# Mutating an antibody Fv against the DNA polymerase III chi subunit

Target, the chi subunit of DNA polymerase III from Pseudomonadota: MTEIDFYSGGGDRLHTACRLVATAVRKGFKVMIYAPDMATVEQIDKLLWTFSATDFIPHCQTDDKLAEFTPVTLSDSGRNPPHDDVLLNLGPENPPFFSRFRRLIEIAGNTDEDTQAARKRYRFYQDRGYEIRHHRLGAV

Starting Fv, numbered sequentially along each chain (H: heavy, L: light; target residues unprefixed): VH: QVQLVQSGAEVKKPGASVKVSCKASGYTFTRFLIHWVRQAPGQGLEWMGYIFPGDGSTKYNEKFRGKATMTSDTSASTAYMELSSLRSDDTAVYYCARSLRFFWYFDYWGQGTTVTVSS VL: DIVMTQSPSTLSASVGDRVTITCKASQDIYSWFAWYQQKPGKAPKLLISDTTKLESGVPSRFSGSGSGTEFTLTISSLQPDDFATYFCQQFNDDSVTFGQGTKLEIK

The two are predicted to dock like this:
Amino acid sequence: MTEIDFYSGGGDRLHTACRLVATAVRKGFKVMIYAPDMATVEQIDKLLWTFSATDFIPHCQTDDKLAEFTPVTLSDSGRNPPHDDVLLNLGPENPPFFSRFRRLIEIAGNTDEDTQAARKRYRFYQDRGYEIRHHRLGAV
Amino acid sequence: QVQLVQSGAEVKKPGASVKVSCKASGYTFTRFLIHWVRQAPGQGLEWMGYIFPGDGSTKYNEKFRGKATMTSDTSASTAYMELSSLRSDDTAVYYCARSLRFFWYFDYWGQGTTVTVSS
Amino acid sequence: DIVMTQSPSTLSASVGDRVTITCKASQDIYSWFAWYQQKPGKAPKLLISDTTKLESGVPSRFSGSGSGTEFTLTISSLQPDDFATYFCQQFNDDSVTFGQGTKLEIK
């Protein structure tokens, strides 16, 4: 059953995603980032290249020939995932394919819209009997 | 240590206004909501609303819309709540409390500010 | 509006007793629920968040359970320090509603 890690309090959703991806890659995980709209794909792509001057996070689109060799992939559809390891959701809704992955990372942003959408996703997973590990970032 | 320190007790006449302050320390002020909660003498807790200092947005319990005004000064790490057109039934202790924007659990509270409205 | 109804309103018990306080929601609030303790003249203190999560510094004799519409606070062995009023809280509808409170009196 997919393990769900839900993060809140980290500030901006995309910067939080970059930090969590960097940690996961350092631990040897492969991550597929799901972003169903192109504006978000372009933003996260840019942030992954510029996130840290010393942390290079190799990434490509999921349909790239290099996807199977790249620790991080970007997908706007979720089709043909290169692995079943970690899925990171940047969409407003639950990814319909999330249960194919060993782990799902969810992030609640700091806007009212992000929070309302994140609560709907949280309830969706609860309704289906998933146990959610909740991480409160920035509490101190 | 996280701390919320509120302004002192106030005694007001009906029709006046009062502004209560809540100074935060020990955490990033702009990352948390500040809620206001009142407790009339011998009564339970009643949520009034919140401000998010990160963007200045507010949400009010409809009972207090037009009665309470919530503001913040991020340079002073201070939230404010102003009550207008005070009546005797506004006599209560007013608390500030913080939460994450996603989970509204009030993990730290101010000490409370007693507002007494009498003629 | 979601209504939170606590029972009992007042509870008298002896040191060492196991006590249970319940809170019922007028609709499904999932696990978006907390318990607070308030002593006379003091601000409320968060005991349990997310229905079951014991907050830092809260004694292990406190526990929370429930989901959906019915929630329970249990004190496994009552101590003199536990004399207080207890409030439940929900925020499922993007507003906060507290229960009316349960006053725990120690005999």
């Amino acid at each position: 059953m997919t393990e769900i890690d839900f993060y809140s309090g980290g500030g901006d959703r995309l910067h939080t995603a970059c930090r969590l991806v960097a940690t996961a890659v350092r631990k040897g995980f492969k991550v597929m980032i799901y972003a169903p709209d192109m504006a978000t794909v372009e933003q996260i792509d840019k942030l992954l290249w510029t996130f840290s001057a010393t942390d290079f996070i190799p990434h490509c689109q999921t349909d790239d020939k290099l996807a199977e060799f790249t620790p991080v992939t970007l997908s706007d559809s979720g089709r043909n995932p290169p692995h079943d390891d970690v899925l990171l959701n940047l969409g407003p809704e639950n990814p319909p394919f999330f249960s194919r992955f060993r782990r799902l990372i969810e992030i609640a942003g700091n806007t009212d819209e992000d929070t309302q959408a994140a609560r709907k996703r949280y309830r969706f997973y609860q309704d289906r009997g998933y146990e959610i590990r909740h991480h409160r970032l920035g509490a101190v | 240590q996280v701390q919320l320190v509120q302004s002192g007790a106030e005694v007001k006449k009906p029709g006046a206004s009062v502004k209560v302050s809540c100074k935060a320390s020990g955490y990033t002020f702009t990352r948390f909501l500040i809620h206001w909660v009142r407790q009339a003498p011998g009564q339970g807790l009643e949520w009034m609303g919140y401000i998010f200092p990160g963007d200045g947005s507010t949400k009010y319990n409809e009972k207090f819309r037009g009665k309470a005004t919530m503001t913040s000064d991020t340079s002073a790490s201070t939230a404010y709540m102003e009550l207008s057109s005070l009546r005797s039934d506004d006599t209560a202790v007013y608390y500030c409390a913080r939460s994450l924007r996603f989970f509204w659990y009030f993990d730290y509270w101010g000490q409370g500010t007693t507002v007494t409205v009498s003629s | 509006d979601i209504v939170m109804t606590q029972s009992p309103s007042t509870l008298s018990a002896s040191v060492g007793d196991r006590v249970t306080i319940t809170c019922k929601a007028s609709q499904d609030i999932y696990s978006w629920f907390a318990w607070y303790q308030q002593k006379p003249g003091k601000a409320p203190k968060l005991l349990i968040s997310d229905t079951t999560k014991l907050e830092s510094g809260v004694p292990s004799r406190f526990s929370g359970s429930g989901s959906g519409t019915e929630f329970t606070l249990t004190i496994s062995s009552l101590q003199p320090d536990d004399f207080a009023t207890y409030f439940c809280q929900q925020f499922n509808d993007d507003s906060v509603t507290f229960g009316q409170g349960t006053k725990l009196e120690i005999k």

All structures and binding effects described here came from computation, not from measurement.

## H:R101→K, L:Y30→D and L:K53→N

H:R101 lay against N110 and T111 and formed a salt bridge with D112. L:Y30 contacted R123 and hydrogen-bonded to D127, while L:K53 sat near the like-charged R136. Predicted affinity decreased sharply relative to the starting Fv, which remained the current lead. The mutant could not be placed reliably, but an aspartate at L:30 may have been repelled by D127.

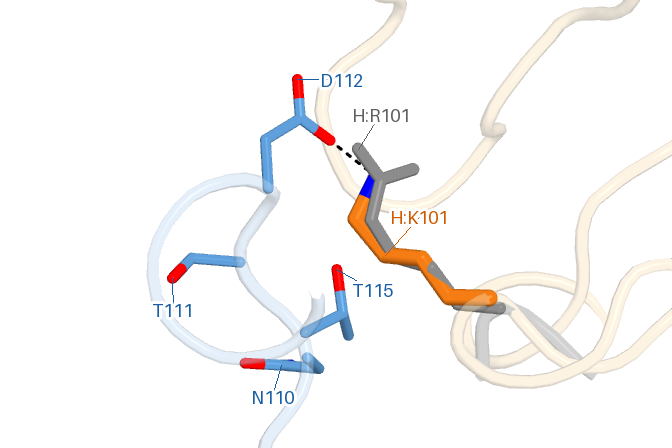
H:R101→K beside N110, T111, D112 and T115, with the old side chain gray, the new one orange and target residues blue. Dashes in these pictures mark polar contacts in a single prediction; the text counts only contacts that most of the models share.

## H:R101→K, L:Y30→D and L:W32→F

The first two mutations recurred with a change at L:W32, whose indole rested on R119, Y122 and R123. This combination was predicted to be severely damaging. Again no dependable structure emerged, leaving both shared mutations under suspicion.

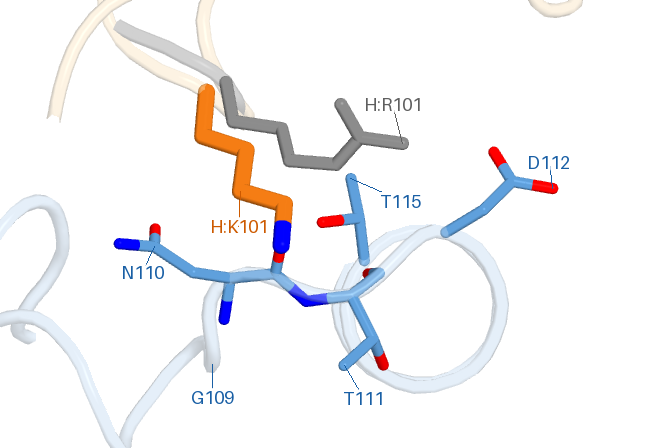
H:R101→K overlaid on the earlier pose, near N110, T111, D112 and T115.

## H:R101→K, H:F103→L and L:W32→F

Here the H:101 and L:32 mutations came with replacement of H:F103, which contacted Y122 and H134. Predicted affinity increased, and this mutant became the current lead.

H:K101 kept the D112 salt bridge and reached T115, H:L103 only grazed its neighbors, and L:F32 retained Y122 and R123. L:D50 gained a hydrogen bond to Y122. No single mutation could be credited, but the comparison implicated L:Y30→D in the earlier losses.

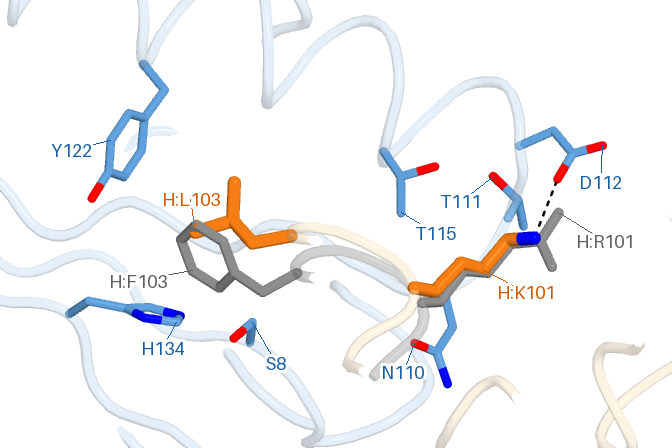
H:R101→K and H:F103→L with D112, T115, Y122 and H134.

## L:F32→Y

This mutation added a hydroxyl to the ring lying against Y122 and R123. A large decrease in predicted affinity followed, and the binding geometry became uncertain. Since the larger tryptophan had fitted here, the hydroxyl's polarity or position was a likelier cause than overall size.

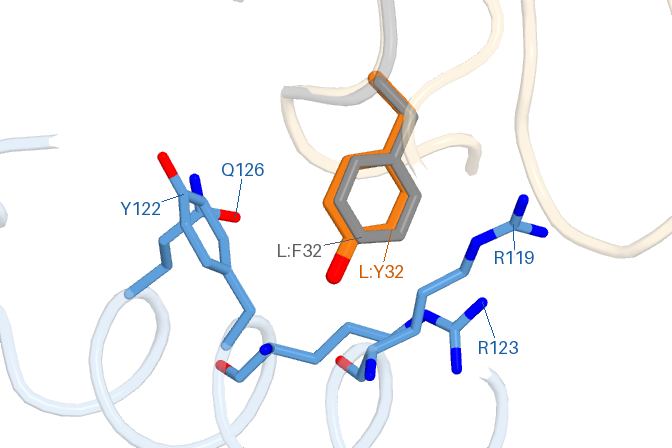
L:F32→Y overlaid on the earlier pose, among R119, Y122, R123 and Q126.

## H:Y105→F

H:Y105, which only brushed R136, lost its hydroxyl. The mutation was predicted to be advantageous and was carried forward. Phenylalanine made equally marginal contact, and H:F32 lost contact with A139, so the contacts did not explain the gain.

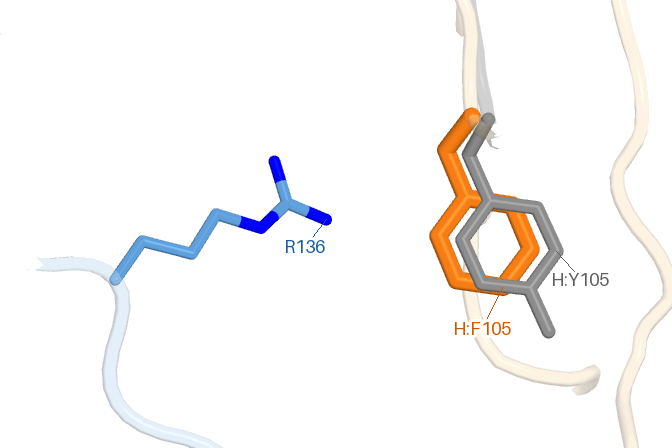
H:Y105→F beside R136.

## H:G26→K and L:F32→Y

H:G26 had no persistent target contact, and L:F32 still rested on Y122 and R123. With both replaced, predicted affinity decreased steeply.

H:K26 scarcely reached V140. L:Y32 hydrogen-bonded to the R119 backbone but left Y122, and neighboring L:S31 lost its bonds to Q126. Satisfying the hydroxyl may have displaced the loop, consistent with the result for tyrosine alone.

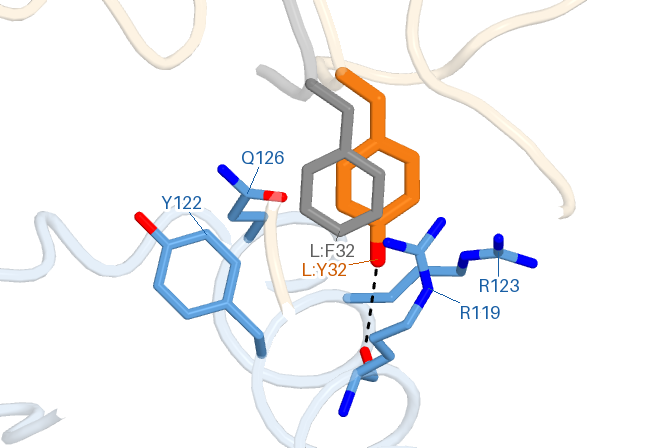
L:F32→Y with R119, Y122, R123 and Q126.

## H:K101→N and L:K53→W

H:K101 paired with D112 and lay along N110, T111 and T115, while L:K53 hydrogen-bonded to the H134 backbone. Replacing these lysines was predicted to be damaging. Asparagine bonded to T115 but could not supply the salt bridge, and tryptophan found no lasting partner. Either loss could have contributed.

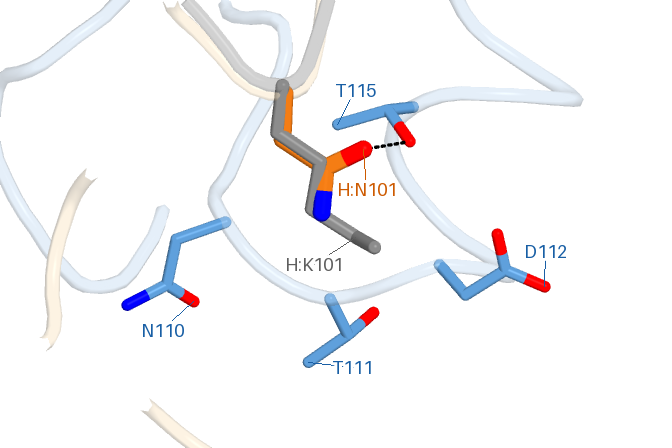
H:K101→N near N110, T111, D112 and T115.

## L:S31→T and L:D94→Q

L:S31 hydrogen-bonded to Q126 through both backbone and side chain, and L:D94 formed a salt bridge with R119. Predicted affinity decreased in this mutant. Threonine kept the side-chain bond but not the backbone one, and glutamine rested on Q116 instead. Weaker polar anchoring at either site was a plausible cause.

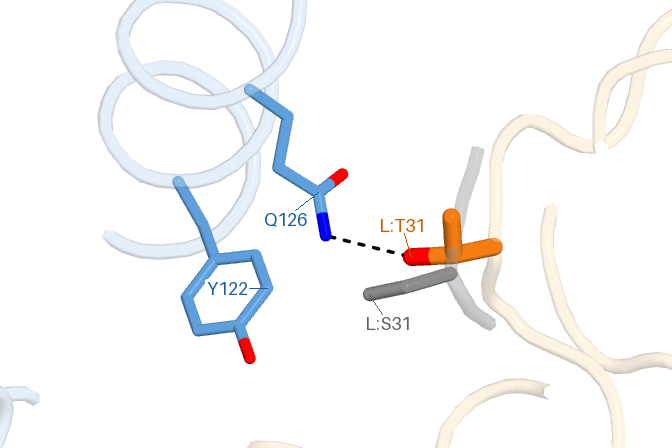
L:S31→T beside Y122 and Q126.

## H:R31→T, L:K53→W and L:F91→E

In the current lead, H:R31 touched G11, L:K53 bonded to the H134 backbone and L:F91 lay against R119. Together the mutations decreased predicted affinity.

H:T31 disengaged, while L:W53 settled against R133 and H134. L:E91 formed a salt bridge with R119, but L:D94 lost its own. The new acid may therefore have merely exchanged one pairing for another at the cost of an aromatic contact.

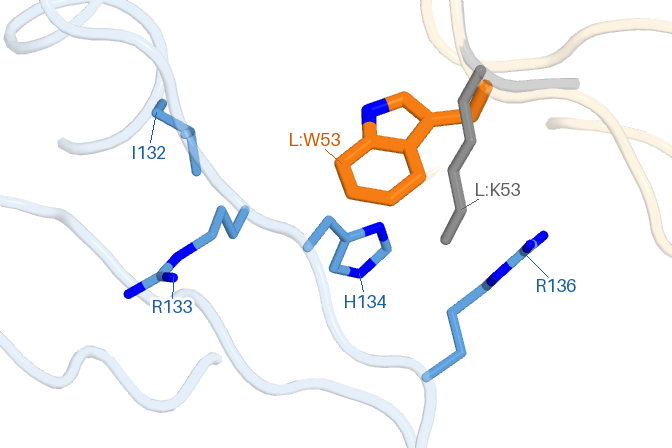
L:K53→W with I132, R133, H134 and R136.

## H:F102→V

H:F102 sat between the target's strands and helix, contacting F6, S8, A108, A118, R119 and Y122. Valine was predicted to be damaging. It kept the backbone hydrogen bond to R119 and touched F6, A108 and T115, but no longer reached S8, A118 or Y122. The smaller side chain probably underfilled this largely hydrophobic pocket.

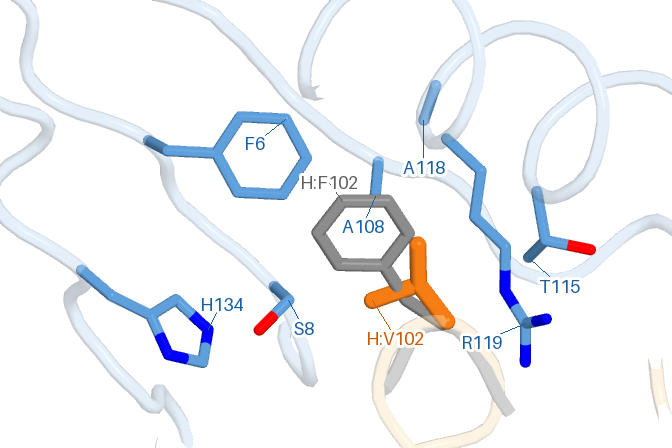
H:F102→V among F6, S8, A108, T115, A118 and R119.

## H:L100→Q, L:Y30→D and L:F32→Q

H:L100 contacted S8 and R136, and the two light-chain rings covered Y122, R123 and D127 between them. Predicted affinity decreased greatly, and no trustworthy complex was obtained. Stripping aromatic surface from the helix contact was a likely cause, although the individual effects could not be separated.

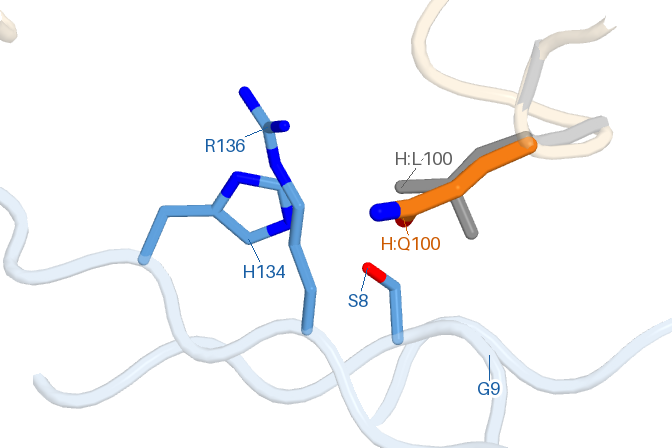
H:L100→Q overlaid on the earlier pose, near S8, G9, H134 and R136.

## H:F52→T, H:D107→Y and L:S31→H

H:F52 and H:D107 made only glancing contact with N110 and R136, respectively, whereas L:S31 hydrogen-bonded to Q126. The set was predicted to be highly damaging, and its placement was too uncertain to interpret. Crowding near Q126 and removal of an acid near R136 were both possible explanations.

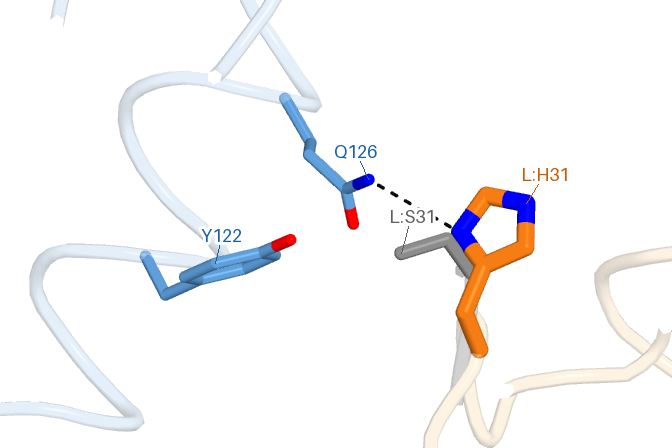
L:S31→H beside Y122 and Q126.

## H:R31→N and L:S95→R

H:R31 rested on G11, and L:S95 had no regular target partner. Predicted affinity increased, making this mutant the current lead.

H:N31 hydrogen-bonded to N110 and the G9 backbone. H:F32 also reached G9, and H:F102 gained T115 and H134, although L:S31 lost its Q126 bonds. A short amide plausibly suited the accessible backbone of this glycine-rich loop. L:R95 stayed off the target, but an indirect contribution could not be excluded.

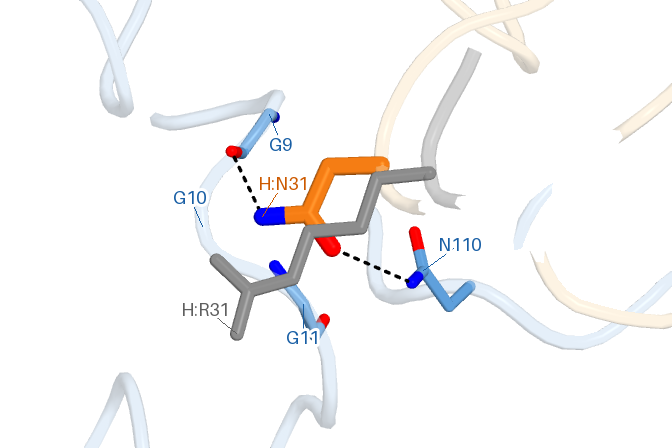
H:R31→N with G9, G10, G11 and N110.

## H:L100→T, H:W104→P and H:F106→L

Within CDR-H3, H:L100 contacted S8 and R136, H:W104 skimmed R119, and H:F106 made no sustained target contact. The combination was predicted to be advantageous, and all three mutations were kept.

The new residues had much the same contacts as the old. Elsewhere, H:K101 gained a backbone hydrogen bond to R119 and H:F52 closed against N110. The gain may have reflected loop shape, perhaps constrained by proline, but no mutation was tested alone.

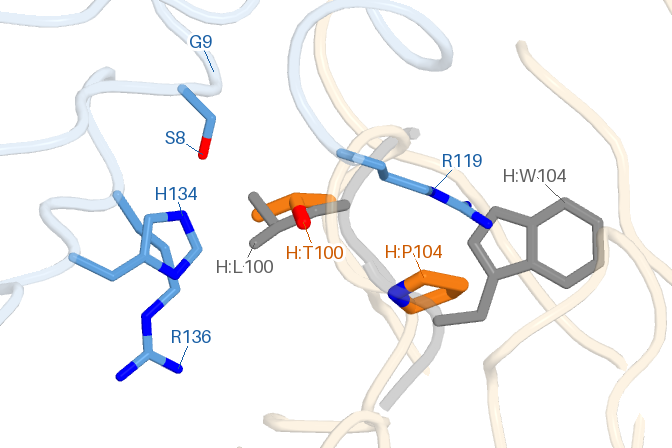
H:L100→T and H:W104→P near S8, R119, H134 and R136.

## L:S31→H, L:K53→M and L:D93→W

In the current lead, L:S31 again hydrogen-bonded to Q126, L:K53 bonded to the I132 backbone, and L:D93 hardly met R119. This mutant showed a large decrease in predicted affinity.

Histidine touched Q126 without bonding, and methionine only brushed I132. L:W93 gained Q116 and a backbone bond to R119, while H:G26 lost its backbone bond to V140. The new contacts apparently did not compensate for the lost hydrogen bonds.

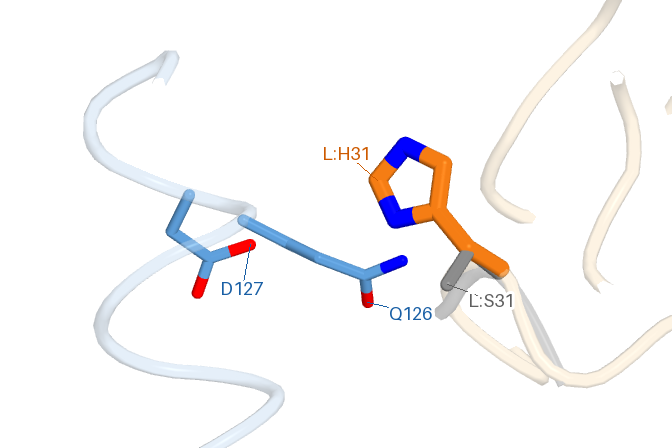
L:S31→H beside Q126 and D127.

## The final design and what the target favored

The best design was the mutant that added H:L100→T, H:W104→P and H:F106→L. It also carried H:R31→N, H:R101→K, H:F103→L, H:Y105→F, L:W32→F and L:S95→R. Its predicted affinity was far above that of the starting Fv, and its interface was modelled with confidence.

Final Fv: VH: QVQLVQSGAEVKKPGASVKVSCKASGYTFTNFLIHWVRQAPGQGLEWMGYIFPGDGSTKYNEKFRGKATMTSDTSASTAYMELSSLRSDDTAVYYCARSTKFLPFLDYWGQGTTVTVSS VL: DIVMTQSPSTLSASVGDRVTITCKASQDIYSFFAWYQQKPGKAPKLLISDTTKLESGVPSRFSGSGSGTEFTLTISSLQPDDFATYFCQQFNDDRVTFGQGTKLEIK

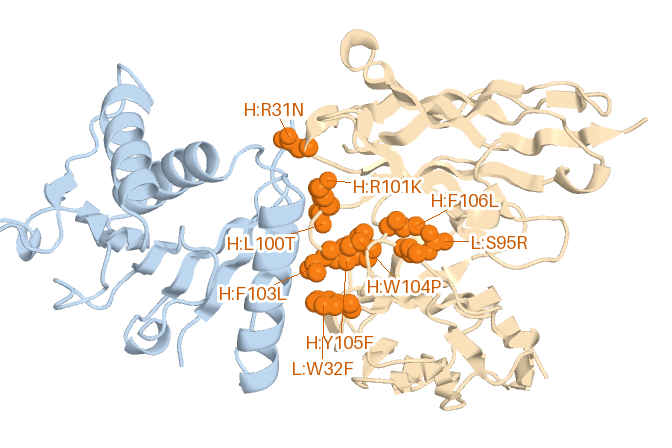
The whole final complex, with the target pale blue, the binder pale orange and side chains that differ from the start as orange spheres.

On the heavy chain, the predictions favored a large hydrophobic ring at H:102, filling the pocket around F6, A108 and Y122, beside a positive residue at H:101 paired with D112. They also favored a short amide at H:31 against the G9 backbone and phenylalanine over tyrosine at H:105. Smaller residues at H:100, H:103, H:104 and H:106 were advantageous in the combinations tried.

On the light chain, they favored tyrosine at L:30 and phenylalanine at L:32 against the helix bearing Y122 and R123, a small hydrogen-bonding serine at L:31 for Q126, and lysine at L:53 for the strand backbone. The acids L:E55 and H:D107 paired with R136 in the final model.

The clearest changes to avoid were tyrosine at L:32 and shrinking H:102 to valine, each predicted to be damaging alone. Aspartate at L:30, histidine at L:31 and neutral replacements at H:101 or L:53 were also disfavored, though they were seen only alongside other mutations.